A small binder on the sheet of a DUF4232 domain

The surface this binder covers is a stretch of β-strands and neighbouring loops on a DUF4232 domain-containing protein from Streptomycetaceae. The 65-residue minibinder lays its first strand along a target strand, with further strands and a helix alongside.

Target: MDTAAGTTHFQLVFQNTGDSTCTLTGFPGVSFRGRDGAQIGNAADRDTDTAATPVTLIPNAHAAADAQAPSGRSGYSEAECRLKSVSFLGVFPPGSSDQIDAPWKTAECTSSAIHGLKVGPVHPIR

Starting binder: QKKKPDIAMILILQSEGDKRRVFFYVRRNEKEPPKAADYFADKDKSLEEVVKEAEEKIKKFLEKQ

Predicted structure:
């Protein structure tokens, strides 16, 4: 049948909301979440093609991470994919223990064999 | 007071045709549920420009209570 490859590119923007300078290094945790908060499919693979370097953030400064998500089945059969509705994106900033829930409404594969969600390391915003 | 780093995710930027959809996610205080809103920015704006624009929208959103 047809093989459709669809990818949504998106960026996550983090801000130091505290009163002191901090350092952010590495990759956010990113996963699709169902309505009950359960993870759908694999968490994002780390895209290590870009080297992770420390980002120093004074108060109110921002950093970003580039990510990509698959569109629907992304060319996989229904048997492989087993689509499920996603209610939000669960995000852990690097160096944070708190999950942040962000709006994300789509359908995504649940199979652990499918690695469509990817995230790069944080970088500064000029 | 010692604290863990205070890092918030404030925006998700997603391409949509000729525009970028900008989601922002704000919390007025720890006791209220966070709120999400979105708007469309021109795709030609740099990430820095979008962040500045979104910060102004967030400030106004927080002032409207």
């Amino acid at each position: 049948m047809d093989t459709a490859a669809g990818t949504t590119h998106f960026q996550l923007v983090f801000q130091n909301t505290g009163d002191s300078t901090c350092t952010l290094t590495g990759f956010p945790g990113v996963s699709f979440r169902g309505r009950d908060g359960a993870q759908i499919g694999n968490a994002a693979d780390r895209d290590t093609d870009t080297a992770a370097t420390p980002v120093t953030l004074i108060p109110n400064a921002h950093a970003a991470a580039d990510a990509q998500a698959p569109s629907g089945r992304s060319g996989y059969s229904e048997a492989e994919c087993r689509l499920k509705s996603v209610s939000f994106l669960g995000v852990f900033p690097p160096g944070s223990s708190d999950q942040i829930d962000a709006p994300w409404k789509t359908a995504e594969c649940t199979s652990s064999a499918i690695h469509g969600l990817k995230v790069g390391p944080v970088h500064p915003i000029r | 007071q010692k604290k863990k780093p205070d890092i918030a995710m404030i925006l998700i930027l997603q391409s949509e045709g000729d525009k970028r959809r900008v989601f922002f996610y704000v919390r007025r205080n720890e006791k209220e549920p966070p709120k999400a809103a979105d708007y469309f920015a021109d795709k030609d704006k740099s990430l820095e420009e979008v962040v500045k624009e979104a910060e102004e929208k967030i400030k106004k959103f927080l002032e409207k209570q």

Every structure and outcome here comes from computer prediction, not from an experiment. Each step makes substitutions in the reference, the best binder so far, and they are kept only if the result outperforms it.

What does p.Ile7Val+p.Glu55Lys do? Binder Ile7 rests on target Phe14, Asn16, Cys22, Leu24 and Pro93, while Glu55 hydrogen-bonds to target Gln15 and His62.

Prediction: The pair underperforms in silico. Val7 retains only target Phe14, and Lys55 merely grazes the surface. Valine may be too short for this largely nonpolar patch, but the two effects cannot be separated.

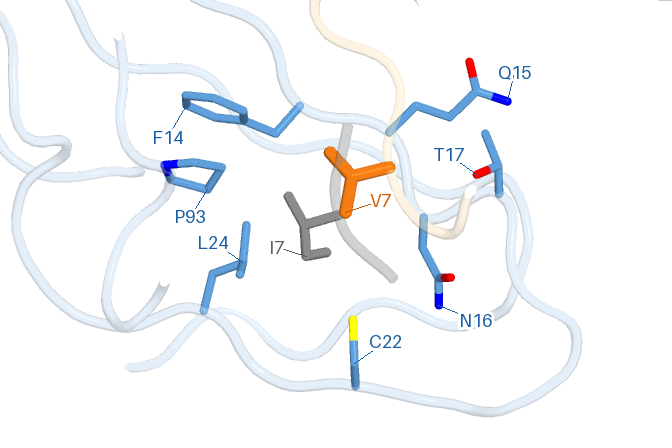
Binder p.Ile7Val near target Phe14, Cys22 and Pro93, with the old side chain gray, the new one orange and target residues blue. Dashes in these pictures mark polar contacts in a single prediction; the description keeps to bonds found in a majority of the models.

What about p.Lys4Leu, in a binder loop where the lysine has no lasting contact with the target?

Prediction: This is a large predicted gain, and it becomes the reference. Leu4 lies against target Asp98 and Ile100, and its backbone hydrogen-bonds to Asp98. The pose shifts, and binder Ile7 leaves target Asn16, Leu24 and Pro93. Leucine probably anchors the loop by covering nonpolar surface.

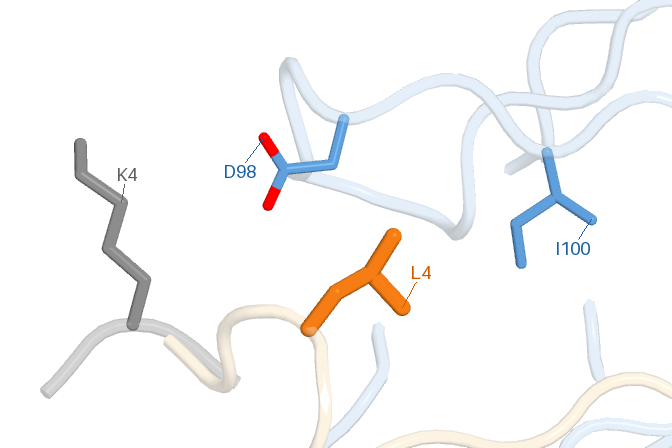
Binder p.Lys4Leu beside target Asp98 and Ile100, with the old binder laid onto the new pose.

How does p.Pro5Glu+p.Leu13Tyr fare? The backbone of binder Pro5 bonds to target Thr17, and Leu13 touches target Thr8, Phe10 and Trp104.

Prediction: The pair is predicted to improve binding and is carried forward. Glu5 keeps the backbone bond, while Tyr13 meets target Trp104 and hydrogen-bonds to the Pro103 backbone. A ring with a polar tip plausibly suits this spot, though Glu5 may contribute.

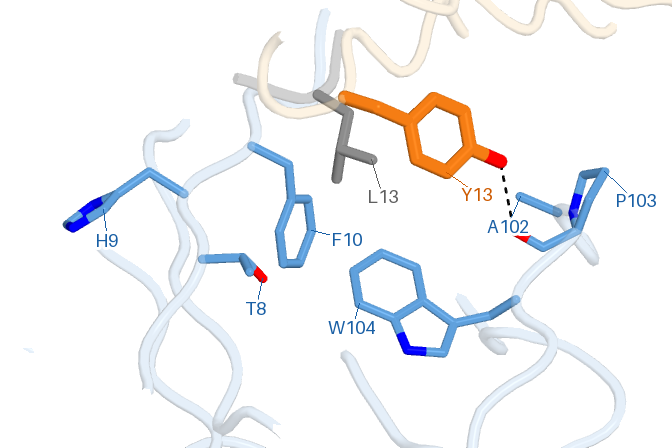
Binder p.Leu13Tyr among target Thr8, Phe10, Pro103 and Trp104.

What follows from p.Val51Ile+p.Glu55Lys in the helix? Binder Val51 sits on target Val13, His62 and Ile125, and Glu55 now simply leans on His62.

Prediction: The predicted effect is positive, so both join the reference. Ile51 keeps the same partners, perhaps filling the space better. Lys55 lies along target Gln15 and hydrogen-bonds to His62 and the Asn60 backbone. Lysine also featured in the first step's loss, so its value may depend on its surroundings.

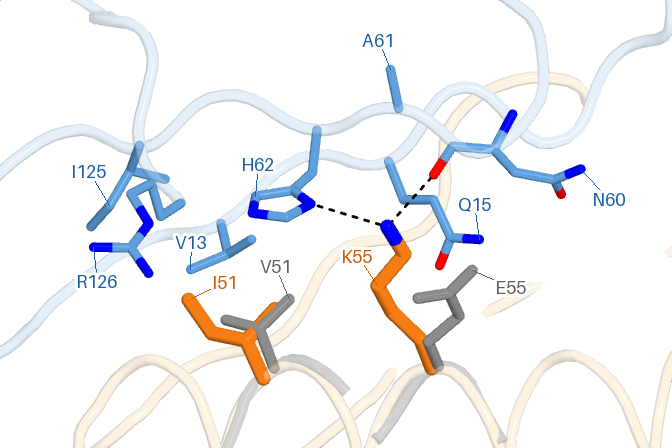
Binder p.Val51Ile+p.Glu55Lys facing target Val13, Gln15, Asn60, His62 and Ile125.

Where does p.Gln1Trp+p.Ile12Glu lead? Binder Gln1 brushes target Gly95 and Ser96, and Ile12 pairs its backbone with target Gln11.

Prediction: It leads to a large predicted loss, with no reliable placement of the binder. Glutamate favors strands less than isoleucine does and may unsettle the pairing, although the tryptophan could also be responsible.

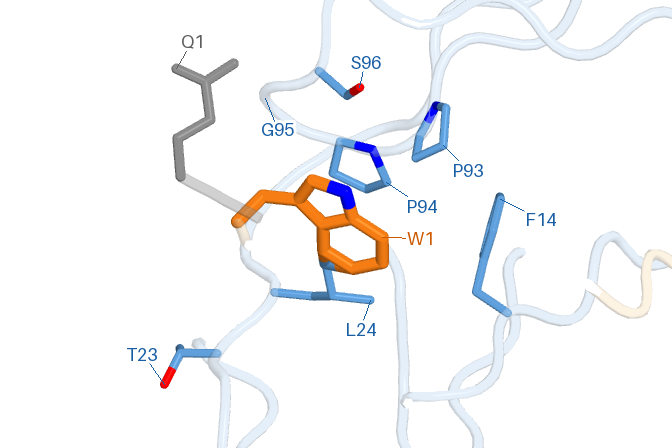
Binder p.Gln1Trp with target Pro93, Gly95 and Ser96.

And p.Leu11Arg+p.Tyr13His? Binder Leu11 nestles against target Phe10 and Leu12, while Tyr13 engages target Pro103 and Trp104.

Prediction: Together they are predicted to impair binding. Arg11 keeps leucine's partners and adds target Trp104 and a bond to the Pro103 backbone, a bond that His13 lacks. Placing a charge among nonpolar residues may cost more than these contacts repay.

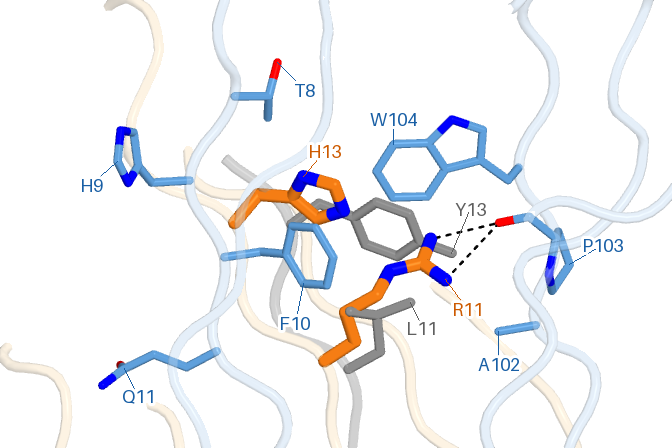
Binder p.Leu11Arg+p.Tyr13His near target Phe10, Pro103 and Trp104.

What happens with p.Ala8Glu+p.Ile10Met? Binder Ala8 and Ile10 pair their backbones with target Gln15 and Val13 respectively, and the Ile10 side chain also covers Val13.

Prediction: The predicted effect is strongly negative. Both backbone pairings survive, but Met10 no longer covers target Val13, and binder Lys55 leaves target Gln15. Flexible side chains may brace this strand poorly.

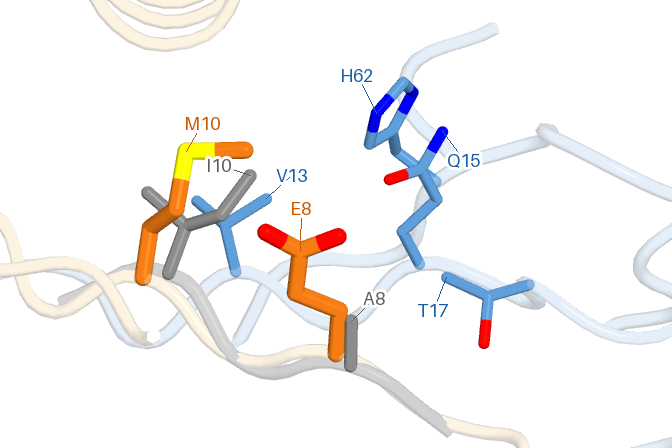
Binder p.Ile10Met+p.Ala8Glu opposite target Val13 and Gln15.

How about p.Asp6Asn+p.Ile7Gly? Binder Asp6 makes backbone bonds to target Thr17 and touches Gly18, while Ile7 now contacts target Phe14 and Pro93.

Prediction: This design underperforms in silico. Asn6 keeps its partners, but Gly7 offers only a backbone bond to target Thr17. Binder Leu4 moves from target Asp98 and Ile100 to Asn16 and Cys22. Removing the isoleucine side chain likely lets the segment slip.

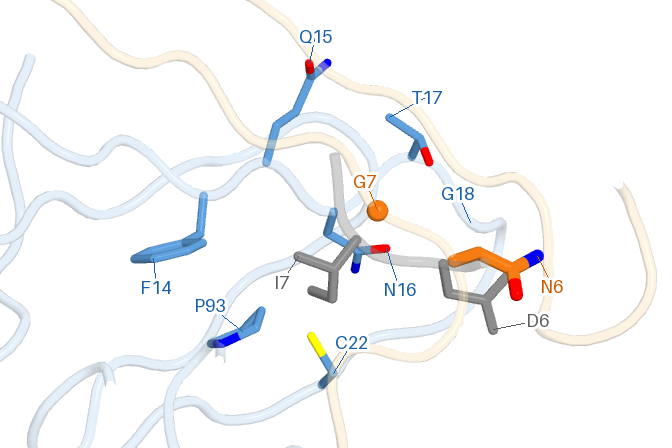
Binder p.Asp6Asn+p.Ile7Gly near target Phe14, Thr17, Gly18 and Pro93.

What comes of p.Ile10Phe+p.Ile51Leu? Both binder isoleucines touch target Val13, and Ile51 also reaches target His62 and Ile125.

Prediction: A large predicted loss results. Phe10 stays on target Val13, but Leu51 gives up His62, and binder Tyr13 loses its hydrogen bond. Both replacements are hydrophobic, so shape probably matters where strand and helix converge.

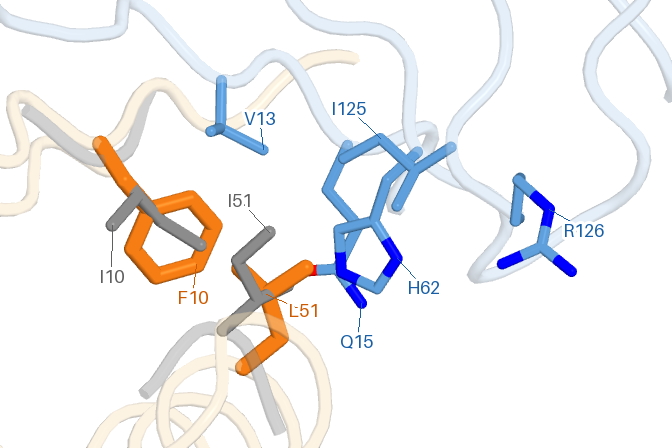
Binder p.Ile10Phe+p.Ile51Leu around target Val13, His62 and Ile125.

What does p.Tyr13Trp+p.Val26Leu bring? Binder Tyr13 meets target Trp104 and the Pro103 backbone, whereas Val26 has no regular target partner.

Prediction: The predicted effect is negative. Trp13 still touches target Trp104 but makes no bond to Pro103, and Leu26 stays off the target. The missing hydroxyl is a plausible cause, though Leu26 could alter the binder's own fold.

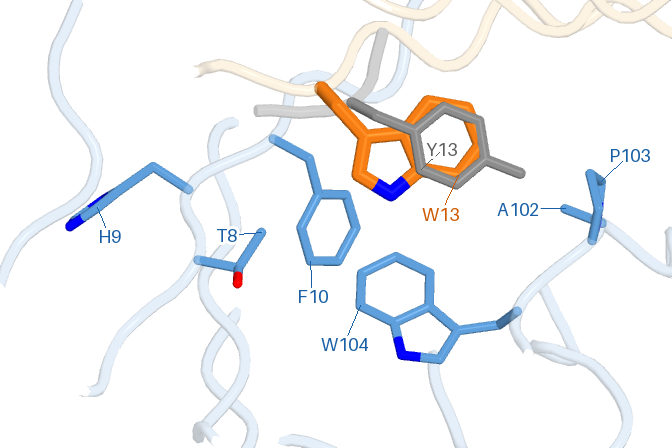
Binder p.Tyr13Trp beside target Pro103 and Trp104.

How does p.Ile7Leu+p.Tyr13Leu compare? Binder Ile7 lies on target Phe14 and Pro93, and Tyr13 holds target Pro103 and Trp104.

Prediction: The change is predicted to impair binding. Leu7 trades target Phe14 for Leu24, and Leu13 recovers Thr8 and Phe10 but cannot supply tyrosine's hydrogen bond. This fits a preference for tyrosine without isolating it.

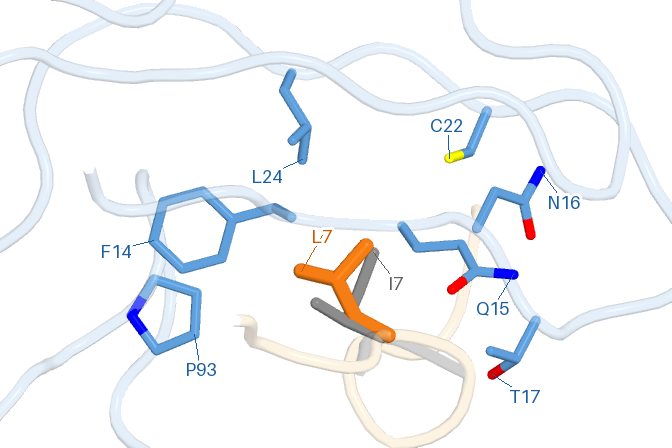
Binder p.Ile7Leu near target Phe14, Leu24 and Pro93.

And p.Ile12Gly+p.Glu48Asp? Binder Ile12 pairs with target Gln11, and Glu48 forms a salt bridge with target Arg126.

Prediction: The pair underperforms badly in silico, and the binder cannot be placed with confidence. Glycine may loosen the strand, and the shorter aspartate may miss the arginine. Both replacements of binder Ile12 have left the pose uncertain, hinting at a structural role.

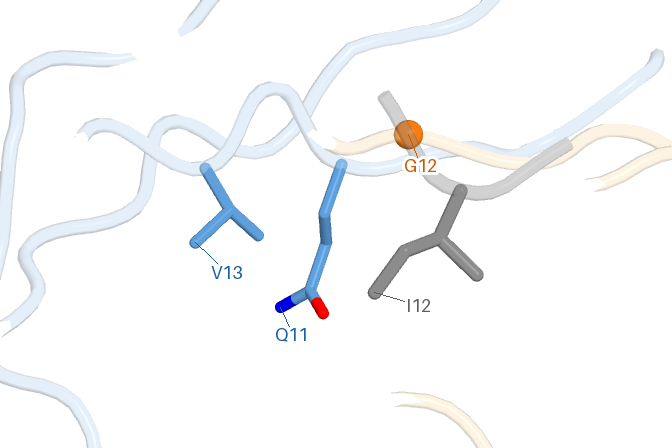
Binder p.Ile12Gly opposite target Gln11 and Val13.

What is the effect of p.Phe23Lys+p.Lys55Met? Binder Phe23 spans target Asp101, Ala102 and Pro103, while Lys55 touches target Gln15 and bonds to Asn60 and His62.

Prediction: The predicted loss is large. Lys23 finds no stable target partner, and Met55 touches target Gln15 and His62 without hydrogen bonds. Losing either the aromatic cover or the polar links could explain it.

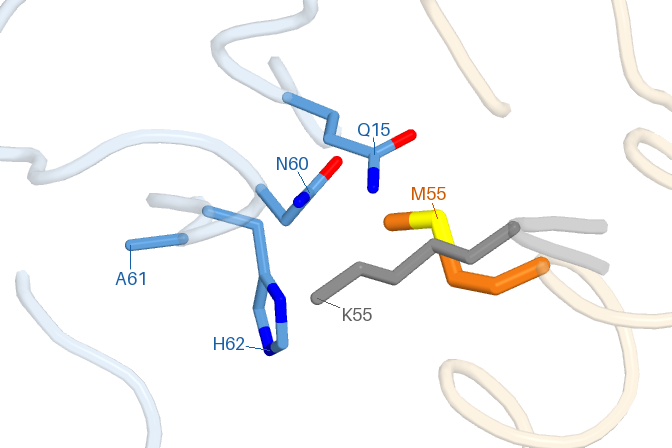
Binder p.Lys55Met facing target Gln15, Asn60 and His62.

What about p.Asp6Asn+p.Lys55Asp? Binder Asp6 sits at target Thr17 and Gly18, and Lys55 stretches across target Gln15, Asn60 and His62.

Prediction: These are predicted to impair binding markedly. Asn6 preserves its contacts, whereas Asp55 keeps only a bond to target His62. Aspartate's short reach and weak helix preference make it the likelier cause, though Asn6 has appeared only in losses.

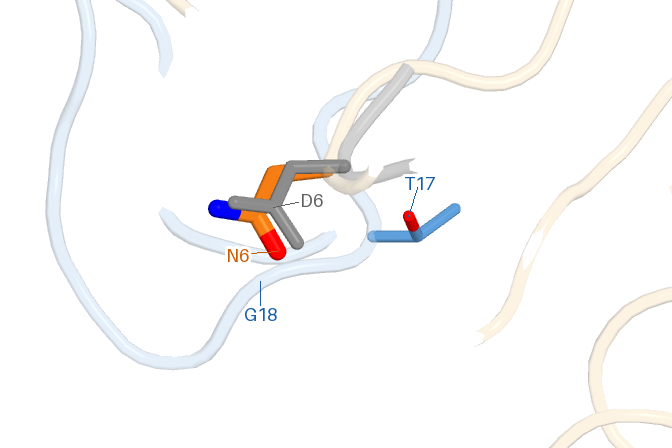
Binder p.Asp6Asn beside target Thr17 and Gly18.

How does p.Leu11Lys fare alone, at the binder position touching target Phe10 and Leu12?

Prediction: The predicted effect is strongly negative. Like arginine, Lys11 keeps those neighbours and adds target Trp104 and a bond to the Pro103 backbone, yet binder Leu4 and Ile7 lose contacts farther away. This substitution alone accounts for the loss, probably because it buries a charge in a hydrophobic pocket.

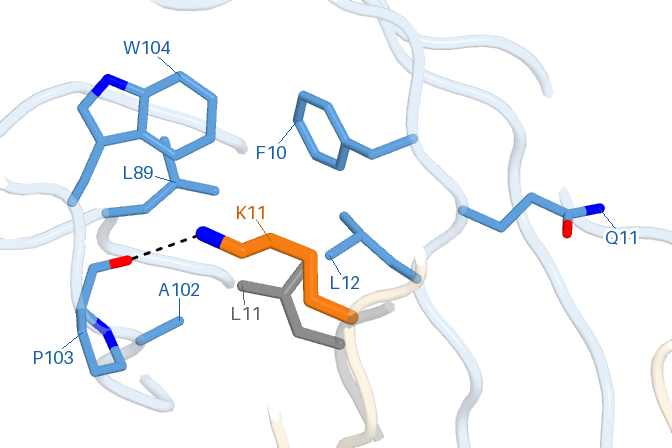
Binder p.Leu11Lys among target Phe10, Leu12, Pro103 and Trp104.

What follows from p.Arg20Tyr+p.Lys55Glu? Binder Arg20 only skims target Gln11, while Lys55 engages target Gln15, Asn60 and His62.

Prediction: The result is a predicted loss. Tyr20 makes no lasting target contact, and Glu55 keeps target Gln15 and His62 but not Asn60. Lysine can donate a hydrogen bond to a backbone carbonyl and glutamate cannot, which may contribute.

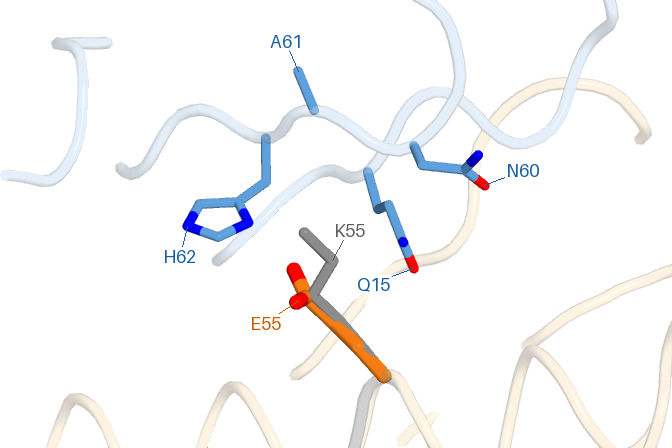
Binder p.Lys55Glu near target Gln15, Asn60 and His62.

Where does p.Ile10Phe+p.Ile51Ser lead? Binder Ile10 and Ile51 share target Val13, with Ile51 also against target His62 and Ile125.

Prediction: This design underperforms by a wide margin in silico and yields no trustworthy pose. Serine may leave a nonpolar gap, and phenylalanine may crowd the strand. Phe10 appears in both large losses involving this pair of positions, so neither substitution can be singled out.

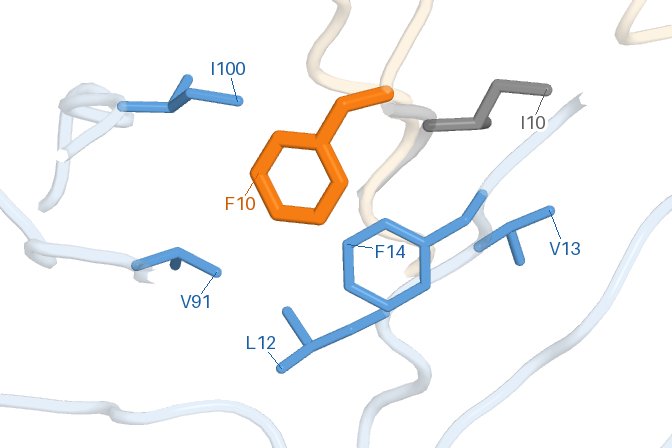
Binder p.Ile10Phe with target Leu12, Val13 and Phe14.

The best design overall comes from the fourth step and carries p.Lys4Leu+p.Pro5Glu+p.Leu13Tyr+p.Val51Ile+p.Glu55Lys. It shows a large predicted gain over the start, with a confidently modelled interface.

Final binder: QKKLEDIAMILIYQSEGDKRRVFFYVRRNEKEPPKAADYFADKDKSLEEVIKEAKEKIKKFLEKQ

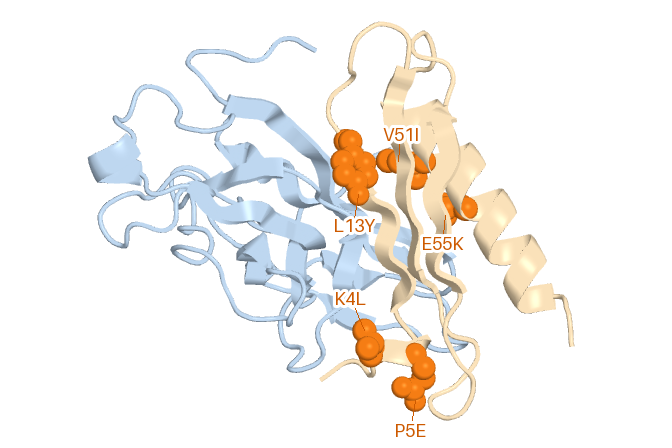
The whole final complex, with the target pale blue, the binder pale orange and side chains that differ from the start as orange spheres.

What does this target want from a binder? The predictions favor a strand whose positions 8, 10 and 12 pair with target Gln15, Val13 and Gln11, with isoleucine at 10 and 12. Around it they favor hydrophobic side chains: binder Leu4 on target Ile100, Ile7 on Phe14 and Pro93, Leu11 on Phe10 and Leu12, Phe23 across Asp101 to Pro103, and Ile51 on Val13, His62 and Ile125. Binder Met9, never varied, covers target Phe14, Val91 and Ile100. The favored polar links run from binder Tyr13 to the target Pro103 backbone, from Lys55 to Asn60 and His62, and from Glu48 to Arg126.

The predictions argue against a positive charge at binder position 11, glycine or glutamate in the pairing strand, and shrinking or reshaping the isoleucines, even when new contacts appear. Only the preferences for leucine over lysine at binder positions 4 and 11 rest on single substitutions; the others are inferred from pairs.